# Mutating a minibinder against an Escherichia coli AIDA repeat-containing protein

The target, an AIDA repeat-containing protein or possibly one domain of it: GDQTVHGHALDTTLNGGYQYVHNGGTASGTVVNSDGWQIIKEGGLADFTTVNQKGKLQVNAGGTATNVPLKQGGALVTSTAATVLGSNRLGNFSVENGMADNVVLENGGRLDVLSGHTATNTHVDEGGTLDVRSGGTATTVSMRAGSVLLADSGASISGHYDDGGMFSIGDGRAAGLTLGTGSVFTLQEGDSTRDTTVNGGQLTAHGGTLEGTTTLNNGATLTLSGKTVNNDTLTIREGDALLQGGSLTGNGSVE

The starting design, a 63-residue minibinder: MSEEDKAFFAELKAIIKQFRIRMFGLFMMSDVDTPEQRERFLEQKQDLTNEFFNKVEKLIERR

Computed backbone of the complex, before any changes:
């Protein structure tokens, strides 16, 4: 069942079901267990919400949640237009004033970094999603297996993977990307990639330039629909280069 | 299926996936209790829809 809070709720335990904290409402001491979902709407306030494994805390734009212990396996769902202050397995985290820091996204967790906003030290683990809109910036992103990164062409992102490999996206350039199964990166005319590993995912090129070593592995695809220039090595270990009216030219090699 | 057809459908699937993830996020995290909130939601929904169709139209043009 659902609980709707327009006044004050104290020490609610969610063992499934929903708690909605509306504008002007407050919730203090809520414990969100498996299949429970606390939703803080615009103008709502939660304080001392504990999110346990398989619990979910959602904080909408203009909502506020403070003193949030986010336990391993708990899901935080929010955007940079919200205010969320708490702790996770790595220490204190915050989302406030259009800036997110040290947020852990797992098990259905999600952070949307809006235009003009920033995120630092975002940890995207299995089942987590980081979505960086055009004009948004995310630095020191840690991507683990089973995580999802979405980015618009105007986004600026840098980070690393479990193996220590570094990646970046910005200013028409993408470097060091590893695209796992289900992941897609699109290279536009005038843009470039450097040292891209497509490991089960897809690299789509509508033109642009491939620099360094581009590797297709684990059933990956490179889809070409414009004149893409390869200046270095394209290594196809297990995957396909697919043509949709495009071509691959340049002084590089294909192995 | 031709290599051109495979490439077309692979890219289409990717466009649809991004659209679904972003639209789902919008529906999940949008408040629609006030007229102002509903207006913001509809504007954001239109923006995502326009982005989606623009990508699909460009994909078709490249075929």
């Amino acid at each position: 069942g659902d609980q709707t809070v327009h006044g004050h709720a104290l020490d609610t335990t969610l063992n499934g079901g929903y708690q909605y904290v509306h504008n002007g409402g407050t919730a203090s001491g809520t414990v969100v267990n498996s299949d429970g979902w606390q939703i803080i709407k615009e103008g709502g306030l939660a304080d001392f919400t504990t999110v346990n494994q398989k619990g979910k805390l959602q904080v909408n734009a203009g909502g506020t949640a403070t003193n949030v212990p986010l336990k391993q396996g708990g899901a935080l769902v929010t955007s940079t237009a919200a205010t969320v202050l708490g702790s996770n397995r790595l220490g204190n985290f915050s989302v406030e004033n259009g800036m997110a820091d040290n947020v852990v996204l797992e098990n259905g967790g999600r952070l949307d970094v809006l235009s003009g906003h920033t995120a630092t030290n975002t940890h995207v683990d299995e089942g987590g999603t980081l979505d960086v809109r055009s004009g948004g910036t995310a630095t020191t992103v840690s991507m683990r297996a089973g995580s999802v990164l979405l980015a618009d062409s105007g986004a600026s992102i840098s980070g690393h993977y479990d193996d220590g490999g570094m990646f970046s996206i910005g200013d028409g350039r993408a470097a060091g990307l590893t695209l796992g199964t289900g992941s897609v990166f699109t290279l536009q005319e005038g843009d470039s990639t450097r040292d891209t590993t497509v490991n089960g995912g897809q690299l789509t090129a509508h033109g642009g330039t491939l620099e360094g070593t581009t590797t297709l592995n684990n059933g990956a695809t490179l889809t070409l629909s414009g004149k893409t220039v390869n200046n270095d090595t394209l290594t196809i270990r297990e995957g396909d280069a697919l043509l949709q009216g495009g071509s691959l030219t340049g002084n590089g090699s294909v192995e | 299926m031709s290599e051109e057809d495979k490439a077309f459908f692979a890219e289409l699937k990717a466009i649809i996936k991004q659209f679904r993830i972003r639209m789902f996020g919008l529906f999940m995290m949008s408040d629609v209790d006030t007229p102002e909130q509903r207006e913001r939601f509809l504007e954001q929904k239109q923006d995502l829809t326009n982005e989606f169709f623009n990508k699909v139209e460009k994909l078709i043009e490249r075929r």

The site runs across the target's strands and adjoining loops, from Trp37 and Val77 through Asp131 and Leu150 to Leu242 and Gln244. The binder lays its first helix along this surface, with further contacts from a loop and a second helix. All structures and outcomes here come from computation, not measurement. Each candidate mutates the best design so far, initially the starting design, and is compared with it.

## The first helix and the target's strands

Mutating arginine 22 to tyrosine appears strongly detrimental to predicted binding. From the first helix, Arg22 forms salt bridges with the target's Asp131 and Asp152, despite lying near the target's positive Arg133. The candidate has no reliable pose, but a neutral ring cannot pair charges with those aspartates, a likely cause of the loss.

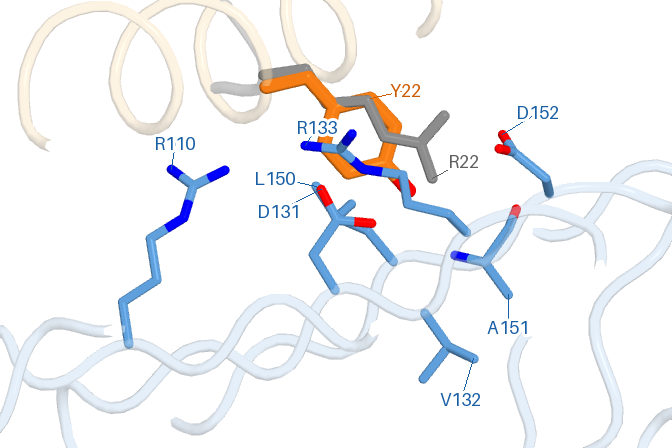
Arginine 22 to tyrosine, overlaid on the earlier pose near the target's Asp131, Arg133 and Asp152, with the old side chain gray, the new one orange and target residues blue. Dashes in these pictures mark polar contacts in a single prediction; only those that persist from model to model count as bonds in the text.

The next candidate changes isoleucine 21 to glutamine, and its predicted affinity falls. Ile21 rests against the target's Leu150 while its backbone hydrogen bonds to the target's Arg110. Gln21 still meets Leu150, but the hydrogen bond disappears. A polar amide is probably a poorer partner for leucine and may seat the helix less well.

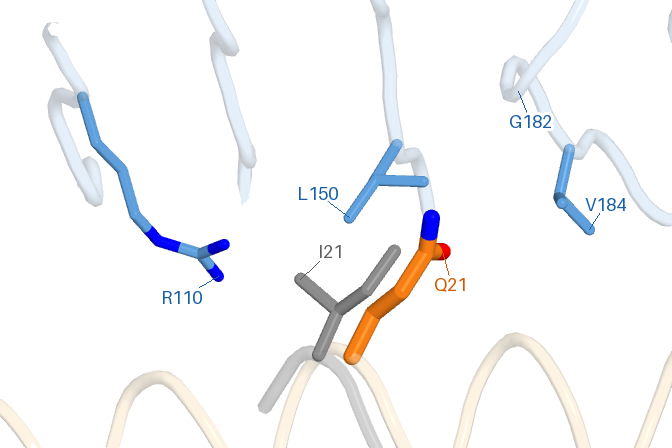
Isoleucine 21 to glutamine, with the target's Arg110, Leu150 and Val184.

The modeled complex suggests that alanine 7 to threonine, glutamate 11 to alanine and arginine 22 to glutamine together loosen binding. Thr7 contacts the target's Thr223 in place of Leu242, Leu243 and Gln244. Ala11 gives up the glutamate's contact with the target's Thr204 and hydrogen bond to His206. Gln22 reaches the target's Asp131 and Asp152, but with hydrogen bonds instead of salt bridges. Any of these could contribute.

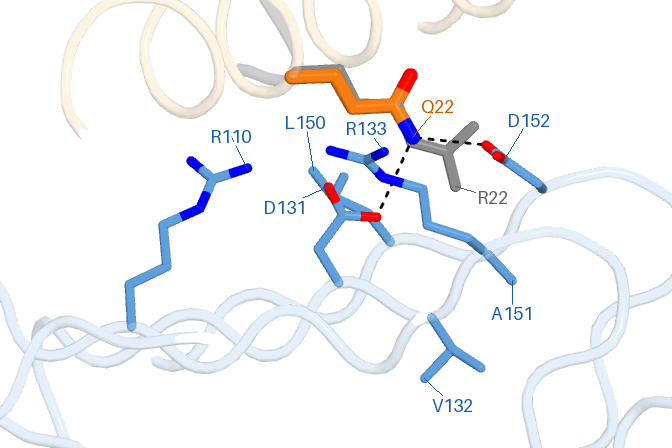
Arginine 22 to glutamine, with the target's Asp131, Arg133 and Asp152.

Arginine 22 to methionine appears highly unfavorable for predicted binding, and the candidate cannot be placed with confidence. Methionine is long and flexible like arginine, but offers the target's aspartates neither charge nor a hydrogen bond donor. Length alone seems insufficient.

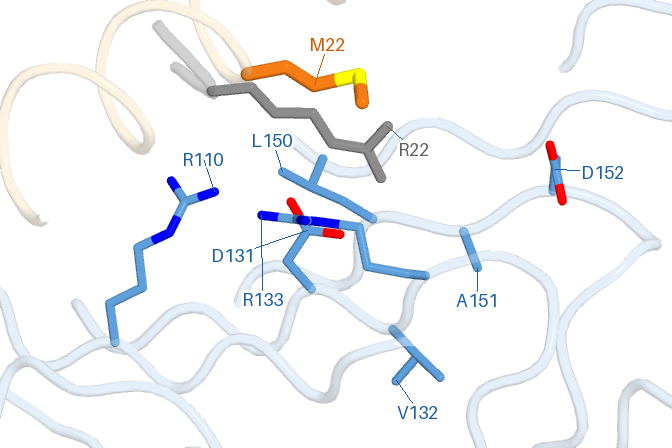
Arginine 22 to methionine, with the target's Asp131, Arg133 and Asp152.

With alanine 7 to tryptophan, glutamate 11 to serine and methionine 29 to aspartate, predicted affinity falls sharply. No dependable pose emerges, so only the old contacts offer clues. Tryptophan may crowd the place Ala7 fills beside the target's Leu242, serine may fall short of the target's His206, and aspartate brings charge to where Met29 meets the target's Val77. The effects cannot be separated.

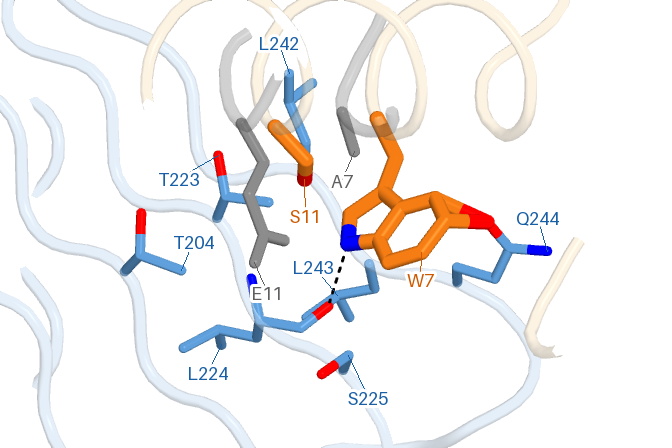
Alanine 7 to tryptophan and glutamate 11 to serine, with the target's Thr204, Thr223, Leu242 and Gln244.

The modeled complex suggests that glutamate 3 to glutamine, glutamate 11 to aspartate and methionine 29 to leucine together tighten binding. Where Glu3 only grazes the target, Gln3 lies against its Leu242 and hydrogen bonds to its Ala241 backbone. The shorter Asp11 trades the hydrogen bond to the target's His206 for bonds to Gln202, Thr204 and Thr223, whose amide and hydroxyl groups suit a carboxylate. Leu29 keeps methionine's packing against the target's Gln58, Val77 and Thr78, though not its backbone bond to Asn60. The binder's Asp31 also gains a salt bridge with the target's Lys41.

No single mutation can take the credit. All three carry forward in what is now the best design so far.

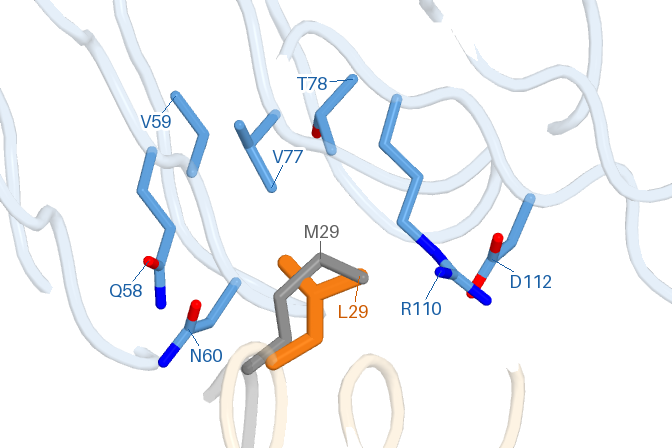
Methionine 29 to leucine, with the target's Gln58, Val77 and Thr78.

## The loop and the helices on either side

Combining lysine 6 to proline, glycine 25 to histidine and leucine 29 to lysine appears severely detrimental to predicted binding. The pose is too uncertain to read, and each mutation carries a risk. Proline can disrupt the first helix, histidine adds bulk where Gly25 skims the target's Arg110, and lysine puts a charge against the target's Val77.

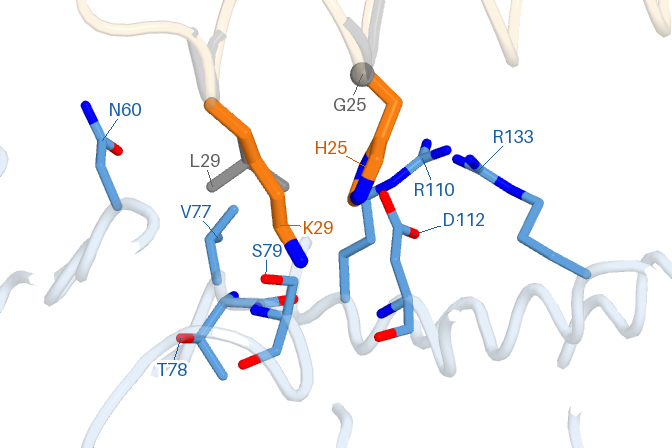
Leucine 29 to lysine and glycine 25 to histidine, overlaid on the earlier pose near the target's Val77, Thr78, Arg110 and Asp112.

In the binder's loop, aspartate 33 is mutated to leucine, and predicted affinity drops steeply. Asp33 forms a salt bridge with the target's Lys41, which leucine cannot do. Aspartate also often stabilizes turns, so the loop's shape may suffer, but without a trustworthy pose both explanations remain inferences.

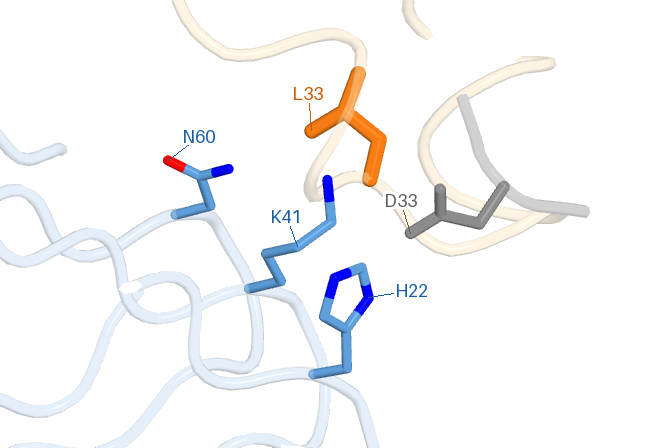
Aspartate 33 to leucine, overlaid on the earlier pose near the target's His22, Lys41 and Asn60.

Modeling suggests that arginine 22 to alanine greatly loosens binding, leaving no well-defined pose. A methyl group cannot reach the target's Asp131 and Asp152. Since large and small replacements now fare alike, the missing polar, charged tip is a better explanation than crowding.

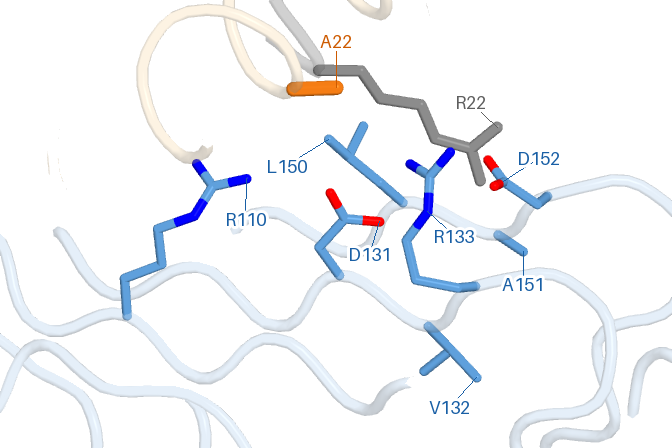
Arginine 22 to alanine, with the target's Asp131, Arg133 and Asp152.

Leucine 29 to lysine, on its own, appears very damaging to predicted binding. Lys29 still touches the target's Val77 and Thr78, and even adds a salt bridge with Asp112 and a backbone hydrogen bond to Asn60. However, it leaves the target's Gln58 and approaches the like-charged Arg110, while the binder's Asp31 loses its salt bridge. The new ion pair apparently cannot repay the cost of putting charge where a hydrophobic side chain fits.

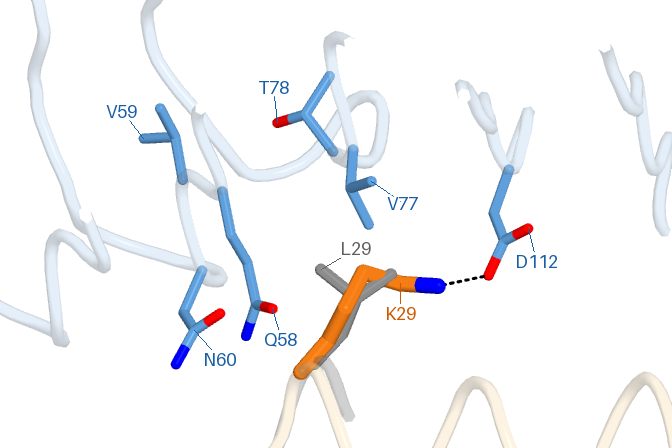
Leucine 29 to lysine, with the target's Gln58, Val77, Thr78 and Asp112.

When arginine 22 to glutamine is the only mutation, predicted affinity falls. Gln22 hydrogen bonds to the target's Asp152, but the salt bridges to Asp131 and Asp152 are gone. The decline is milder than with tyrosine, methionine or alanine, which suggests that a flexible hydrogen bond donor does part of arginine's job and that positive charge does more.

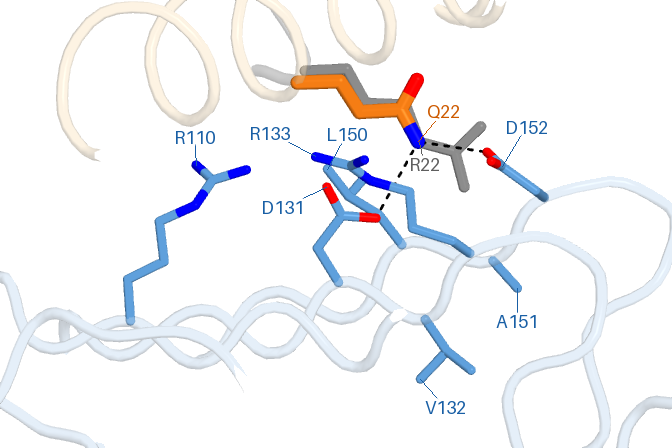
Arginine 22 to glutamine as a single mutation, with the target's Asp131, Arg133 and Asp152.

The modeled complex suggests that glutamate 4 to methionine, alanine 10 to histidine and arginine 63 to isoleucine jointly loosen binding. Met4 keeps the glutamate's contact with the target's Gln244, and His10 settles against the target's Thr221, which alanine only brushes. At the binder's C-terminus, Ile63 largely loses arginine's contact with Gln244. These modest shifts do not clearly explain the result.

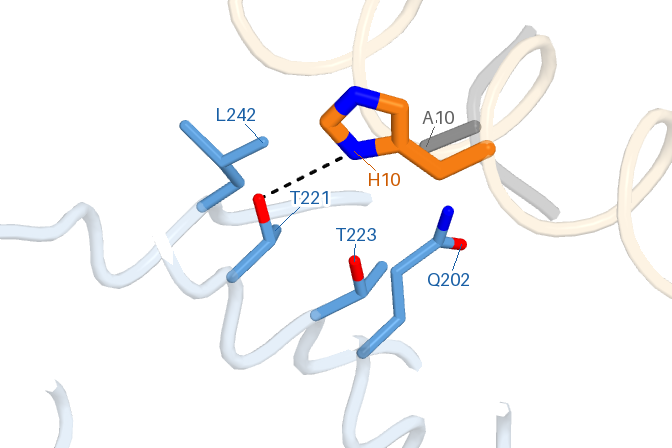
Alanine 10 to histidine, with the target's Gln202, Thr221 and Thr223.

Leucine 29 to histidine appears strongly detrimental to predicted binding. His29 stays against the target's Val77 and Thr78 and adds hydrogen bonds to Asp112 and the Thr78 backbone. Like lysine, though, it loses the target's Gln58, and the binder's Asp31 again parts from its salt bridge. This spot seems to value a well-fitting nonpolar side chain over added polar bonds.

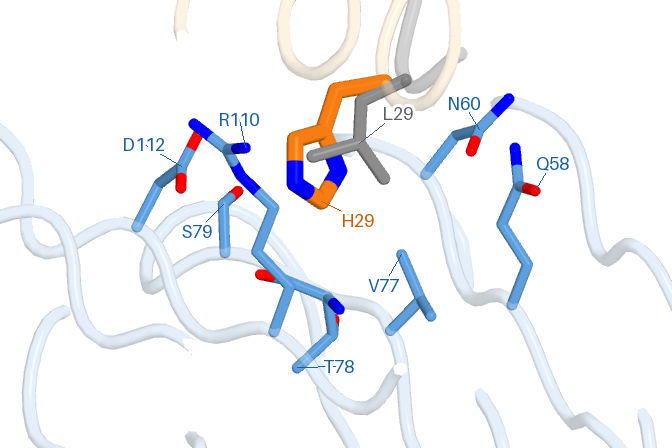
Leucine 29 to histidine, with the target's Gln58, Val77, Thr78 and Asp112.

On the second helix, glutamine 37 is changed to lysine, and predicted affinity falls a long way. Gln37 hydrogen bonds to the target's Glu42. Lysine might seem a natural partner for that glutamate, yet the candidate yields no credible pose. The old contact does not explain why, and complementary charge alone is no guarantee.

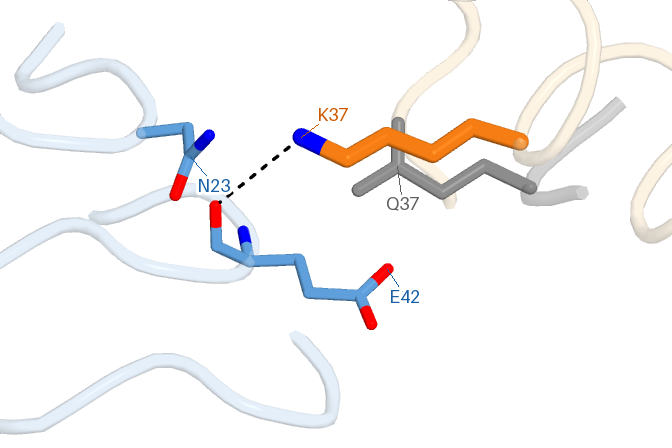
Glutamine 37 to lysine, with the target's Asn23 and Glu42.

## Along the face of the first helix

The modeled complex suggests that glutamine 18 to arginine tightens binding. Gln18 makes only glancing contact with the target's Leu150, whereas Arg18 reaches the target's Asp152 for a salt bridge and hydrogen bonds to the Ala151 backbone. One helical turn from Arg22, it adds positive charge at the same acidic patch. This seems to outweigh contacts lost elsewhere, including Gln3's hydrogen bond to the target's Ala241. Arg18 joins the best design so far.

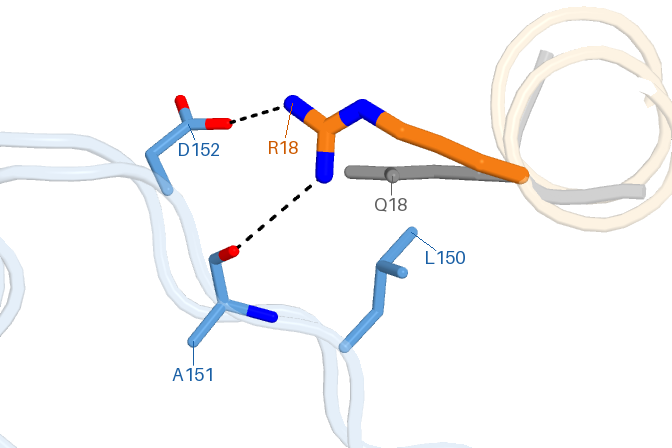
Glutamine 18 to arginine, with the target's Leu150, Ala151 and Asp152.

Methionine 28 to leucine appears inconsequential for predicted binding. Either residue nestles against the target's Trp37 and Val77 and makes a backbone hydrogen bond to Gln58, and leucine adds some packing against Gln58. Hydrophobic side chains of similar size seem to serve this patch about equally. The best design so far keeps Met28.

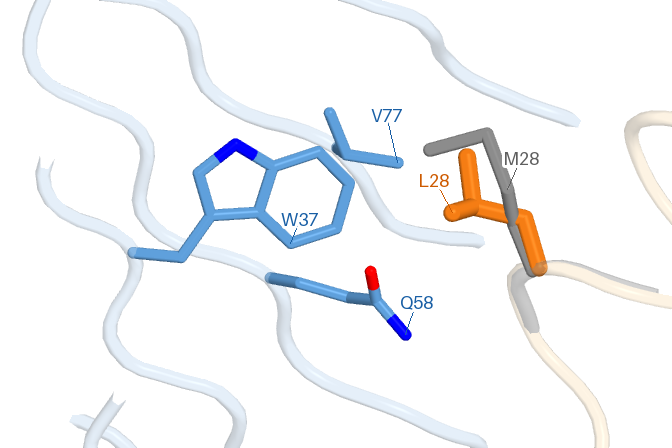
Methionine 28 to leucine, with the target's Trp37, Gln58 and Val77.

The binder is next modified by lysine 17 to arginine, and its predicted affinity rises. Lys17 hydrogen bonds to the backbone of Gly182 in a target loop. Arg17 keeps that bond and also lies against the glycine. With charge unchanged, the gain plausibly comes from the broad, flat guanidinium group covering exposed backbone. Arg17 is carried forward.

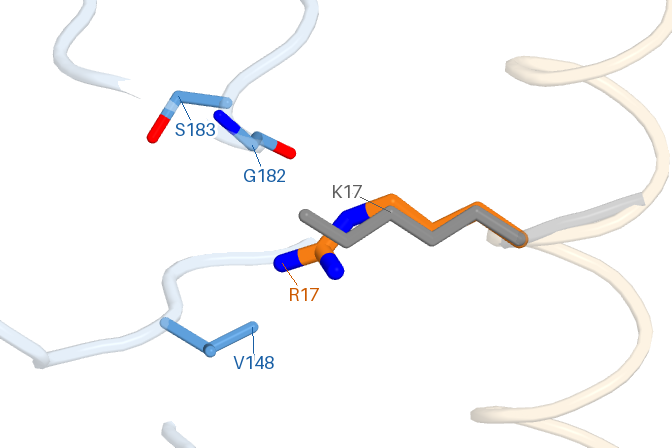
Lysine 17 to arginine, with the target's Val148, Gly182 and Ser183.

The modeled complex suggests that lysine 6 to valine loosens binding. Val6 packs against the target's Leu242, which Lys6 now scarcely reaches, but nearby binder residues pay for it. Ala7 loses its contact with Leu242, Phe8 its packing against the target's Gln244, and Asp11 its hydrogen bond to the target's Gln202. Valine branches close to the backbone and is less suited to helices, so it may shift this whole segment.

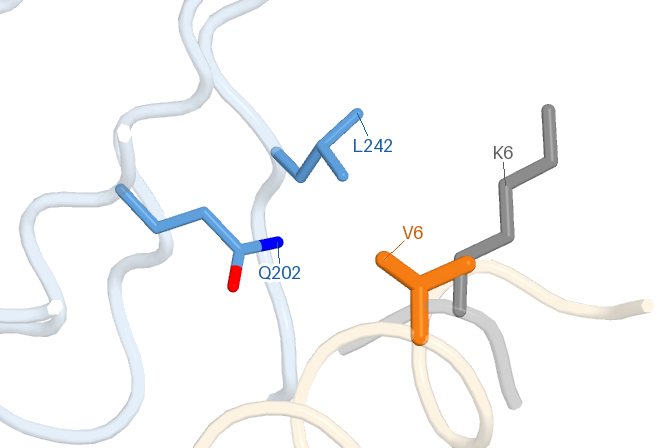
Lysine 6 to valine, with the target's Gln202 and Leu242.

## The whole interface

The best design overall carries glutamate 3 to glutamine, glutamate 11 to aspartate, lysine 17 to arginine, glutamine 18 to arginine and methionine 29 to leucine. It is predicted to bind far better than the starting design, with a confidently modeled interface.

Its sequence: MSQEDKAFFADLKAIIRRFRIRMFGLFMLSDVDTPEQRERFLEQKQDLTNEFFNKVEKLIERR

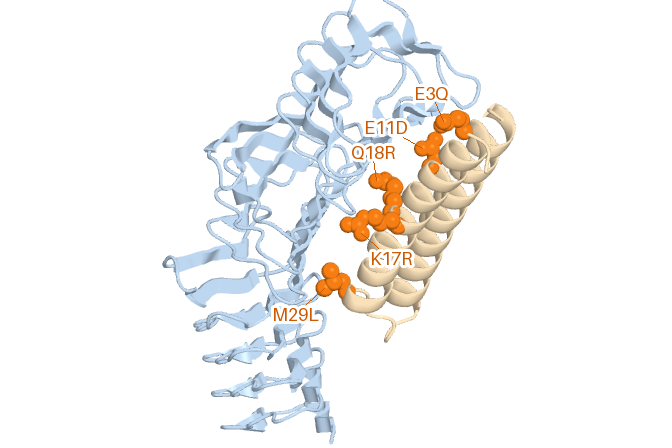
The final complex, with the target pale blue, the binder pale orange and the side chains that differ from the start as orange spheres.

Against this target, the predictions favor arginine at binder position 22, facing the target's Asp131 and Asp152, with arginines at 18 for Asp152 and at 17 for the Gly182 backbone. They favor hydrophobic side chains alongside: isoleucine at 21 against the target's Leu150, and methionine or leucine at 28 and 29 over its Trp37, Gln58, Val77 and Thr78.

Around the binder's loop, they favor keeping Asp33 for the target's Lys41 and Gln37 for its Glu42. Near the N-terminus, the preferred design sets a small Ala7 against the target's Leu242 and Asp11 among its Gln202, Thr204 and Thr223, although neither position is tested alone.

The predictions argue against neutral replacements at binder position 22, polar or charged side chains at 29, glutamine at 21, leucine at 33, lysine at 37 and valine at 6. They tend to favor mutations that add a contact while leaving the neighboring packing and salt bridges intact.